Fitting a nanobody to Leishmania Sm protein F

The binding site on Leishmania Sm protein F mixes greasy side chains with charged ones, largely along beta strands. A binder has to cover the former without stripping water from the latter, unless it can offer a polar partner in return. Here a script tried replacements in a 126-residue nanobody, each round starting from the best design so far, called the parent. All structures and binding outcomes came from computer prediction, not from measurement.

Target: MEANVPGAFLHSLIGKNVLVKSKWGPVYEGNLVSCDTFMNLQLRNAVEHAKQDTELGEMLLRNNNILYIREEASAS

Starting nanobody: QVQLQESGGGLVAAGGSLRLSCAASGNTFGLDVMGWYRQAPGKERELVASISLISKAKYADSVKGRFTISRDNAKNTVYLAMASLKPEDTAVYYCAAEDGAKRLFVSSDNVEYDYWGQGTQVTVSS

The predicted pose of the binder on its target:
């Protein structure tokens, strides 16, 4: 399955905290700042969740590395 | 493609403790939110606790402070530690899992669970 997310859905996430599962294992959490016409993502305040959490700051995620993206709601 | 197997249910006296486990097998790579639901006879199934891929947990008000959900992503297993059990906790407990790769669009608080276990009975005697 291609990890293509509809453009309208992706735009609805801009400004929100998101979780991105990569195709290769790592999980990223951050604020979605932008997406381009190829659905590459710009995250701010990004954290890589692996065996330990690593703060990455601002990062670009290439569309072809993304398995899925969703809003990461506040913990309750 | 994913099988969920609950274990750890049984009969316990009020005030007692149990620990439920739910092991996922099969194509588990895309699993995200996992959770525990329960259903007492004649009642609707209700959320007990859920936990995200990054271990952020949610609890029903009725179990806060008594139940703890946790997960081990390396084992694809989620746990529910239940303490201070009450007769009203008696129910069949079901494990459920969301496959994030199948859910390309999630726009609300509603989590759609793709897989369910068969359930494990928890009976709390007074």
């Amino acid at each position: 399955m291609e990890a293509n997310v509809p453009g309208a859905f992706l735009h609805s996430l801009i400004g929100k905290n998101v979780l991105v599962k990569s195709k290769w294992g790592p999980v990223y959490e951050g604020n979605l700042v932008s997406c381009d016409t190829f659905m590459n993502l710009q995250l701010r305040n990004a954290v890589e969740h692996a065996k330990q959490d690593t703060e990455l700051g601002e990062m670009l995620l290439r569309n072809n590395n993304i398995l899925y993206i969703r809003e990461e709601a506040s913990a309750s | 493609q994913v099988q969920l197997q609950e274990s750890g249910g049984g009969l316990v006296a009020a005030g007692g403790s149990l620990r439920l486990s739910c092991a996922a097998s099969g194509n588990t790579f895309g699993l995200d939110v996992m959770g525990w639901y329960r259903q007492a006879p004649g009642k609707e199934r209700e959320l007990v606790a859920s936990i995200s891929l990054i271990s952020k947990a949610k609890y029903a008000d009725s179990v806060k402070g008594r139940f703890t959900i946790s997960r081990d992503n390396a084992k694809n297993t989620v746990y529910l530690a239940m303490a201070s059990l009450k007769p009203e906790d008696t129910a069949v407990y079901y494990c459920a899992a969301e496959d994030g790769a199948k859910r390309l669009f999630v726009s609300s608080d509603n989590v759609e669970y793709d897989y369910w276990g068969q359930g494990t009975q928890v009976t709390v005697s007074s």

Numbering runs sequentially along each chain, with no antibody scheme. In the starting model, the nanobody's CDR1 loop laid Phe29 against target Lys21, Lys23, Trp24, Gly25 and Leu67, while Asp32 hydrogen-bonded to target Tyr68 and paired with Arg70. In CDR2, Leu53 and Ile54 covered strand residues, and Lys56 formed salt bridges with target Glu29 and Glu72. CDR3 set Ala101 against target Leu67 and Phe105 against Phe9.

Round 1 combined Leu31Arg in CDR1 with Leu53Ile and Lys58Gln in CDR2, and the modelled interface deteriorated. In the parent, Leu31 grazed target Tyr68, Leu53 rested on Val27 and Lys58 lay against Ser76. The variant could not be placed reliably, leaving its contacts and the responsible replacement unknown.

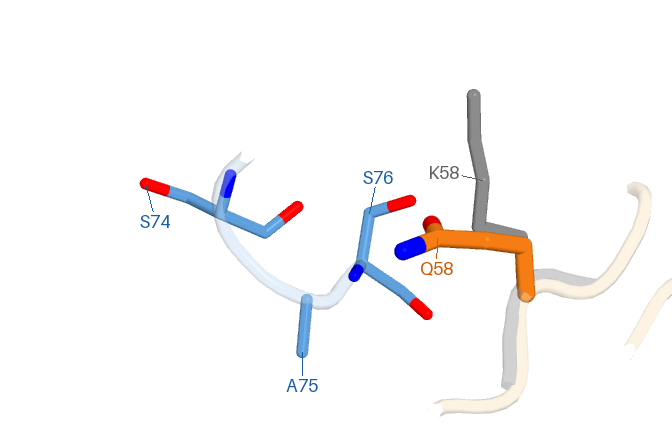
Lys58Gln overlaid on the parent's pose near target Ser74, Ala75 and Ser76, with the old side chain gray, the new one orange and target residues blue. Here and below, any dashes link polar atoms that lie close in one sampled model; a bond that most other predictions lack is treated as absent in the text.

Round 2 tried Gly100His and Val106Gln in CDR3, a pair predicted to be neutral. The original residues only brushed target Tyr68 and Phe9, respectively, so there may have been little to lose. Where the larger, polar side chains would sit remained uncertain.

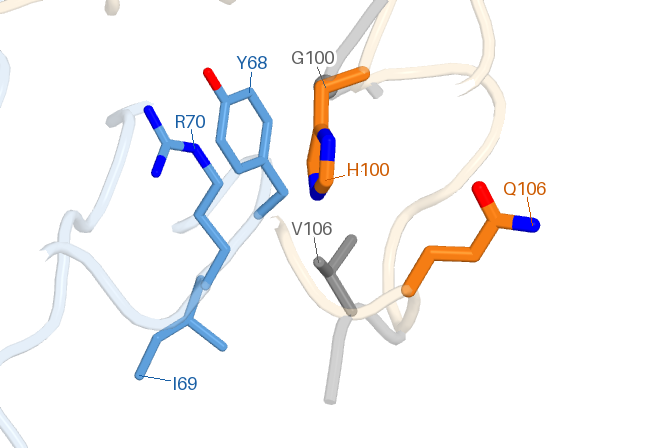
Val106Gln and Gly100His, with target Tyr68, Ile69 and Arg70.

Leu53Glu and Lys102Tyr, in round 3, were predicted to weaken binding. Lys102 in CDR3 had no consistent partner, whereas Leu53 covered target Val27. Burying a carboxylate against valine would be costly, but with two replacements and no dependable pose, that explanation is only an inference.

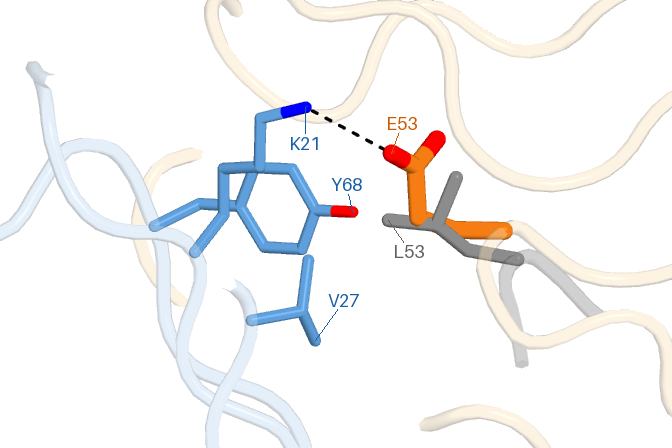
Leu53Glu, with target Lys21, Val27 and Tyr68.

Round 4 made Gly100Pro alone, and the modelled interface was about as good as before. Proline's ring settled against target Tyr68, which glycine had only skimmed, but the nanobody's Ile54 lost touch with target Glu72. Gain and loss may have cancelled, and the parent was kept.

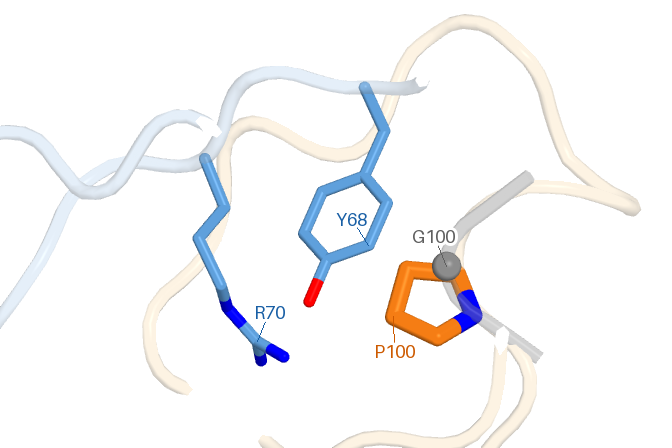
Gly100Pro, with target Tyr68 and Arg70.

In round 5, Leu31Tyr, Ser52Glu and Leu53Gly were together predicted to be deleterious. Leu31 had been at the fringe of target Tyr68, and Ser52 at the fringe of Arg70 and Glu72. Glycine removed the side chain covering target Val27, and the new glutamate might have been repelled by Glu72. No trustworthy pose emerged to test either idea.

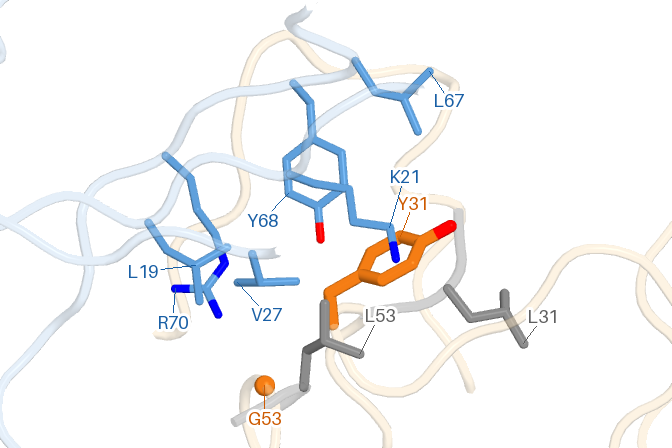
Leu53Gly and Leu31Tyr overlaid on the parent's pose, with target Leu19, Lys21, Val27, Leu67, Tyr68 and Arg70.

Ala101Ser, in round 6, left predicted binding essentially unchanged. Alanine's methyl group had touched target Leu67, and serine added a hydroxyl at this greasy spot. The variant's placement was too uncertain to show how it was accommodated.

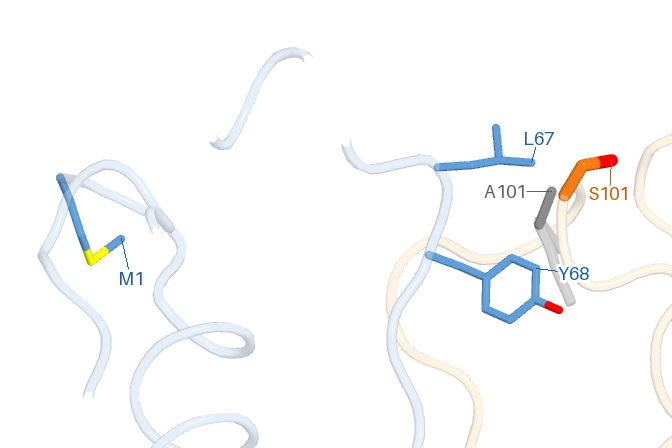
Ala101Ser, with target Met1, Leu67 and Tyr68.

Round 7 brought Tyr59Gly in CDR2, which was also predicted to be neutral. The tyrosine had no lasting contact with the target, which may explain why its ring was dispensable, although this pose too was unreliable. The starting design remained the parent.

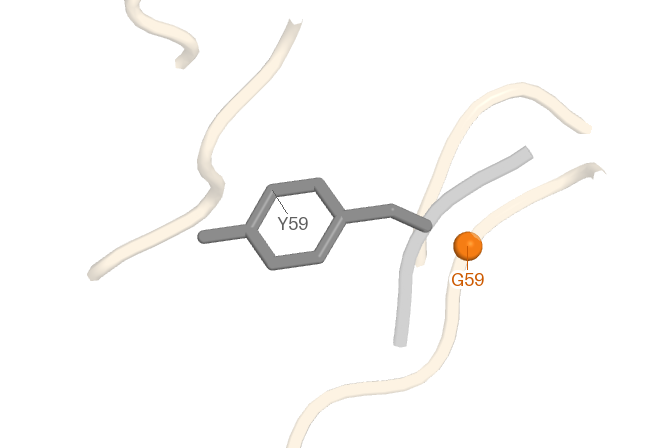
Tyr59Gly, with no target residue close enough to draw.

Round 8 paired Gly30Ser in CDR1 with Gly100Pro, and the modelled interface improved. Proline again leaned on target Tyr68, while Ser30, like the glycine before it, only brushed Leu67 and Tyr68. Since proline alone had been neutral, serine seems to have mattered, by itself or in combination. Its contacts do not explain why, though replacing glycines can stiffen loops and lower the cost of binding. Both replacements were carried forward.

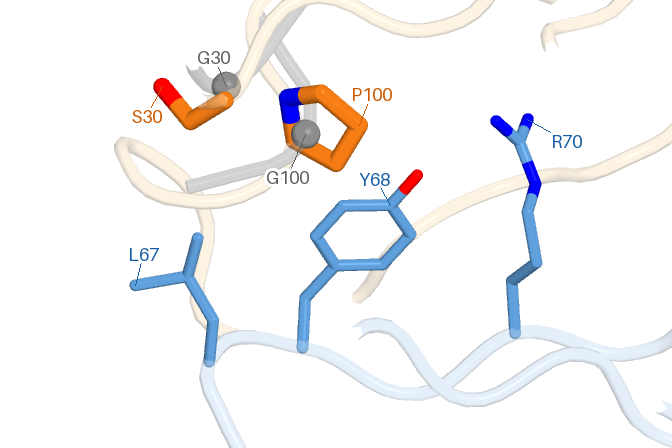
Gly30Ser and Gly100Pro, with target Leu67, Tyr68 and Arg70.

Round 9 introduced Phe29Val, Ala101Gly and Leu104Ile, which were predicted to weaken binding. The parent's Phe29 spanned the target patch around Trp24, Ala101 touched Leu67, and Leu104 in CDR3 met Pro6. Valine cannot cover as much as an aromatic ring, making it a plausible cause, but the variant had no reliable pose and the effects could not be separated.

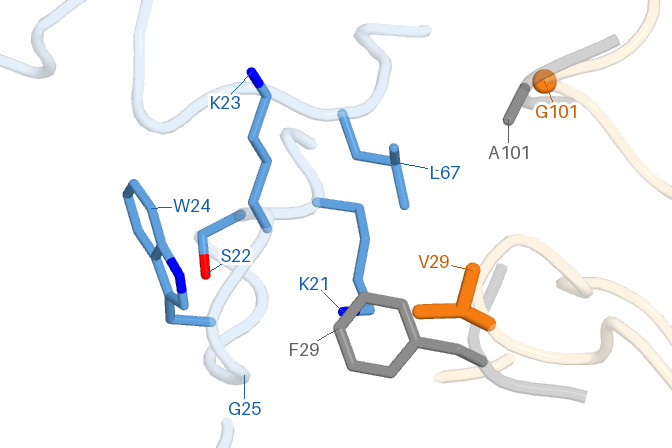
Phe29Val and Ala101Gly, with target Lys21, Ser22, Lys23, Trp24, Gly25 and Leu67.

With Lys56Arg and Ser108Arg in round 10, the modelled interface held level. Arg56 kept the salt bridges to target Glu29 and Glu72, added a hydrogen bond to the Ala73 backbone and reached Ala75. In CDR3, Arg108 lay against target Glu71 but gave up serine's hydrogen bond to that residue's backbone. The extra reach brought no net benefit, and neither arginine was kept.

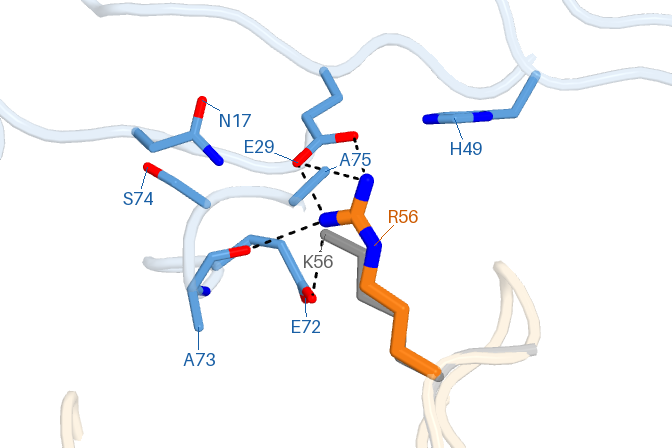
Lys56Arg, with target Asn17, Glu29, His49, Glu72, Ala73, Ser74 and Ala75.

Round 11 combined Phe29Tyr, Ile54His and Pro100Trp, and the modelled interface deteriorated sharply. All three positions had been in contact: Phe29 with the target's Trp24 patch, Ile54 with Leu19 and His49, and Pro100 with Tyr68. Added polarity or bulk could have disturbed any of these fits, but the prediction settled on no clear pose.

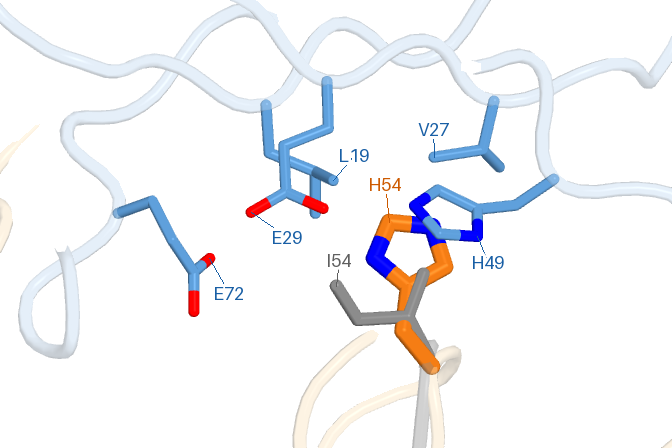
Ile54His overlaid on the parent's pose, with target Leu19, Val27, Glu29, His49 and Glu72.

Round 12 changed three neighbors in CDR3, Leu104His, Phe105Trp and Val106Ala, and was predicted to strengthen binding. Phe105 had touched target Pro6 and Phe9. Tryptophan kept Pro6 and reached a hydrophobic group formed by Leu10 on the helix, Met39, Ile66 and Ile69. It also hydrogen-bonded to the Ile66 backbone, something its indole NH allows and a phenyl ring does not. His104 left Pro6 and just grazed Tyr68, while Ala106 gave up valine's contact with Arg70 and lightly touched Pro6, Phe9 and Ile69.

The main chain joined in too. Nanobody Trp105 formed a backbone-to-backbone hydrogen bond with target Ile69, and Ser107 did so with Ile69 and Glu71, much as neighboring strands pair in a sheet. In CDR2, Ile54 gained contact with target Glu29. This round alone could not divide the credit, and all three replacements entered the parent.

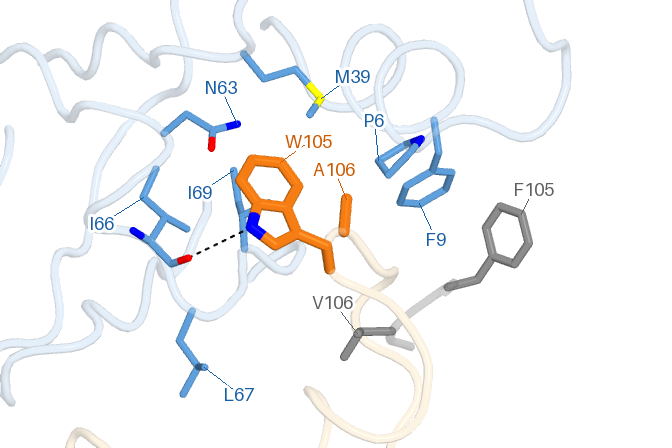
Phe105Trp and Val106Ala, with the old binder overlaid on the new pose beside target Pro6, Phe9, Met39, Asn63, Ile66, Leu67 and Ile69.

Leu53Met, alone in round 13, was predicted to strengthen binding greatly. Leucine had rested only on target Val27, whereas methionine also reached Leu19, Lys21 and Tyr68. Its long, flexible, nonpolar chain probably follows this surface better than a branched one, consistent with the earlier setbacks involving isoleucine, glutamate and glycine here. In CDR1, Phe29 and Ser30 gained backbone hydrogen bonds with target Lys21 and Tyr68, respectively, while Asp32 lost its hold on Tyr68. This variant became the parent.

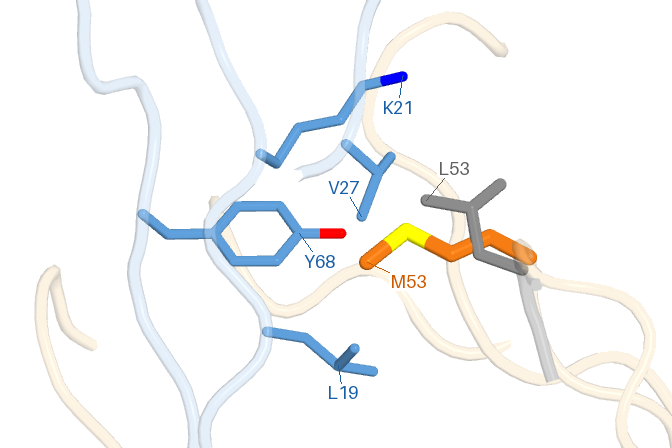
Leu53Met, with target Leu19, Lys21, Val27 and Tyr68.

Round 14 tried Ile54Gln, Ala106Trp and Ser107Asp, a set predicted to be strongly deleterious. Gln54 kept target Leu19 but lost Val27 and His49, and neighboring Met53 came away from Leu19 and Val27. Trp106 reached target Met39, but Asp107 lacked serine's backbone bonds to Ile69 and Glu71, and Ser30 lost its bond to Tyr68. New contacts, including those of Trp105 with target Leu41 and Asn63, apparently could not compensate.

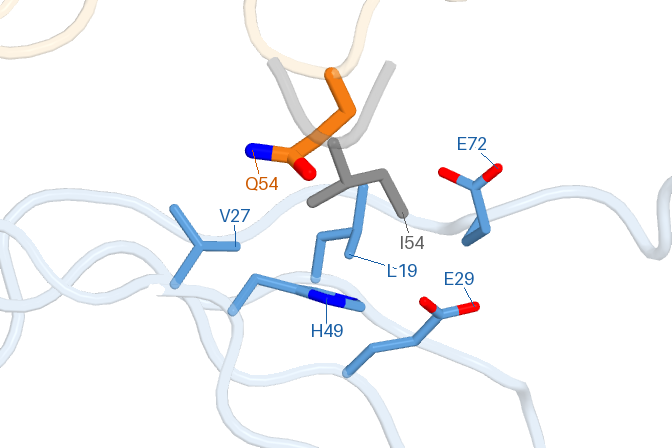
Ile54Gln, with target Leu19, Val27, Glu29, His49 and Glu72.

In round 15, Phe29Gly, Ile54Leu and Asn110Ala made the modelled interface deteriorate badly. Gly29 retained only a glancing touch on target Lys21, Leu54 traded Val27 for Glu29, and Ala110 in CDR3 lost asparagine's backbone hydrogen bond with Arg70. The nanobody shifted, bringing Ala101 and His104 to target Leu67 but pulling Ser30 and Met53 from Tyr68 and Trp105 from Leu10. Removing the Phe29 ring is a likely contributor, though it was not tested alone.

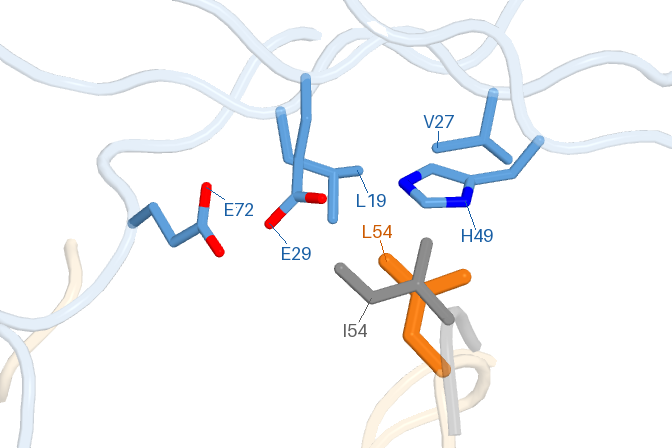
Ile54Leu, with target Leu19, Val27, Glu29, His49 and Glu72.

Round 16 made the single reversal Trp105Phe, which was predicted to weaken binding severely. Phenylalanine returned to target Pro6 and Phe9, abandoning Leu10, Met39, Ile66 and Ile69 along with tryptophan's hydrogen bonds. Ser107 also lost its pairing with Ile69 and Glu71, making a backbone bond with Arg70 instead. This isolated the value of Trp105 in the parent and suggested that it holds the adjoining backbone against the target strand.

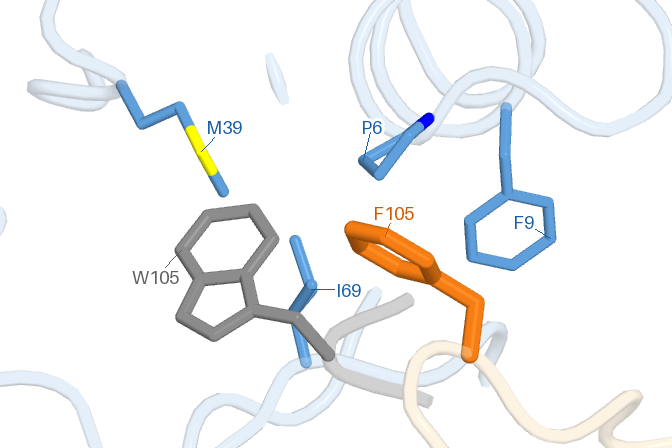
Trp105Phe, with the old binder overlaid on the new pose beside target Pro6, Phe9, Met39 and Ile69.

Round 17 combined His104Leu with Trp105Phe, and predicted binding again fell far below the parent's. Leu104 met target Asn4 instead of grazing Tyr68, and Phe105 touched only Phe9. Asp32 regained target Tyr68, but Phe29 and Ser30 lost their backbone bonds and Met53 left Leu19. Restoring leucine did not make up for the missing tryptophan.

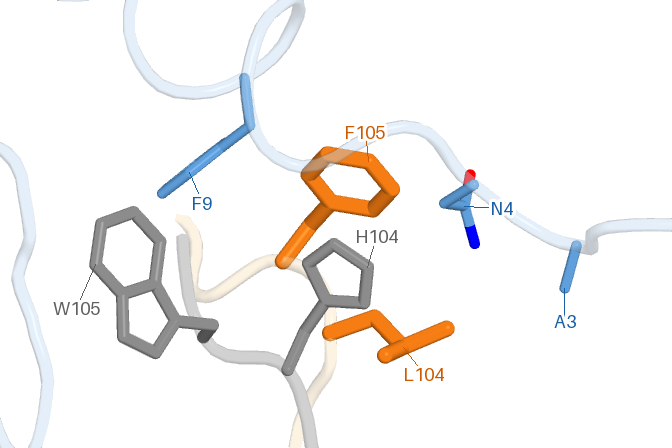
Trp105Phe and His104Leu, with the old binder overlaid on the new pose beside target Ala3, Asn4 and Phe9.

The best design overall came from round 13 and carried Gly30Ser, Leu53Met, Gly100Pro, Leu104His, Phe105Trp and Val106Ala. Its interface was modelled with confidence, and it was predicted to bind far better than the starting nanobody.

Final nanobody: QVQLQESGGGLVAAGGSLRLSCAASGNTFSLDVMGWYRQAPGKERELVASISMISKAKYADSVKGRFTISRDNAKNTVYLAMASLKPEDTAVYYCAAEDPAKRHWASSDNVEYDYWGQGTQVTVSS

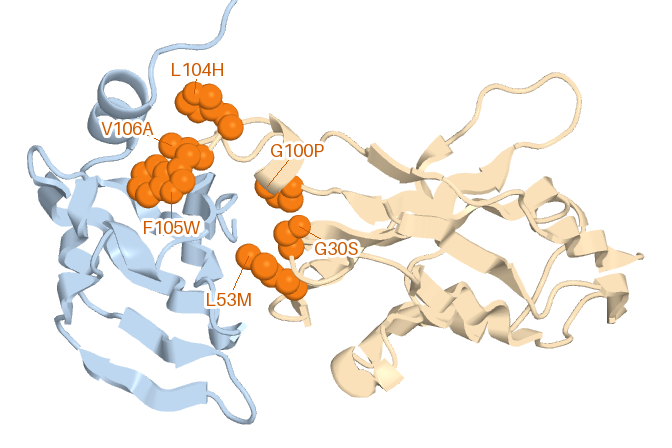
The final complex, with the target pale blue, the binder pale orange and side chains that differ from the start as orange spheres.

The predictions most clearly favor two side chains on the binder, each supported by a single replacement. Tryptophan at 105 fits among target Leu10, Met39, Ile66 and Ile69, and accompanies the backbone pairing of Trp105 and Ser107 with the target strand. Methionine at 53 spreads across target Leu19, Lys21, Val27 and Tyr68.

On less direct evidence, they favor phenylalanine at 29 for the target's Trp24 patch, isoleucine at 54 for Leu19, Val27 and His49, and Ser30 together with Pro100 beside Tyr68. Complementary charges complete the modelled interface, with lysine or arginine at 56 facing target Glu29 and Glu72, and Asp32 and Glu98 facing Arg70. The binder's Asp109 sits near the like-charged target Glu71, a possible liability that went untested.

The clearest thing to avoid is phenylalanine at 105. Small residues at 29, polar ones at 54, glutamate or glycine at 53, and tryptophan at 106 with aspartate at 107 also appeared in variants predicted to bind more weakly, though always alongside other replacements.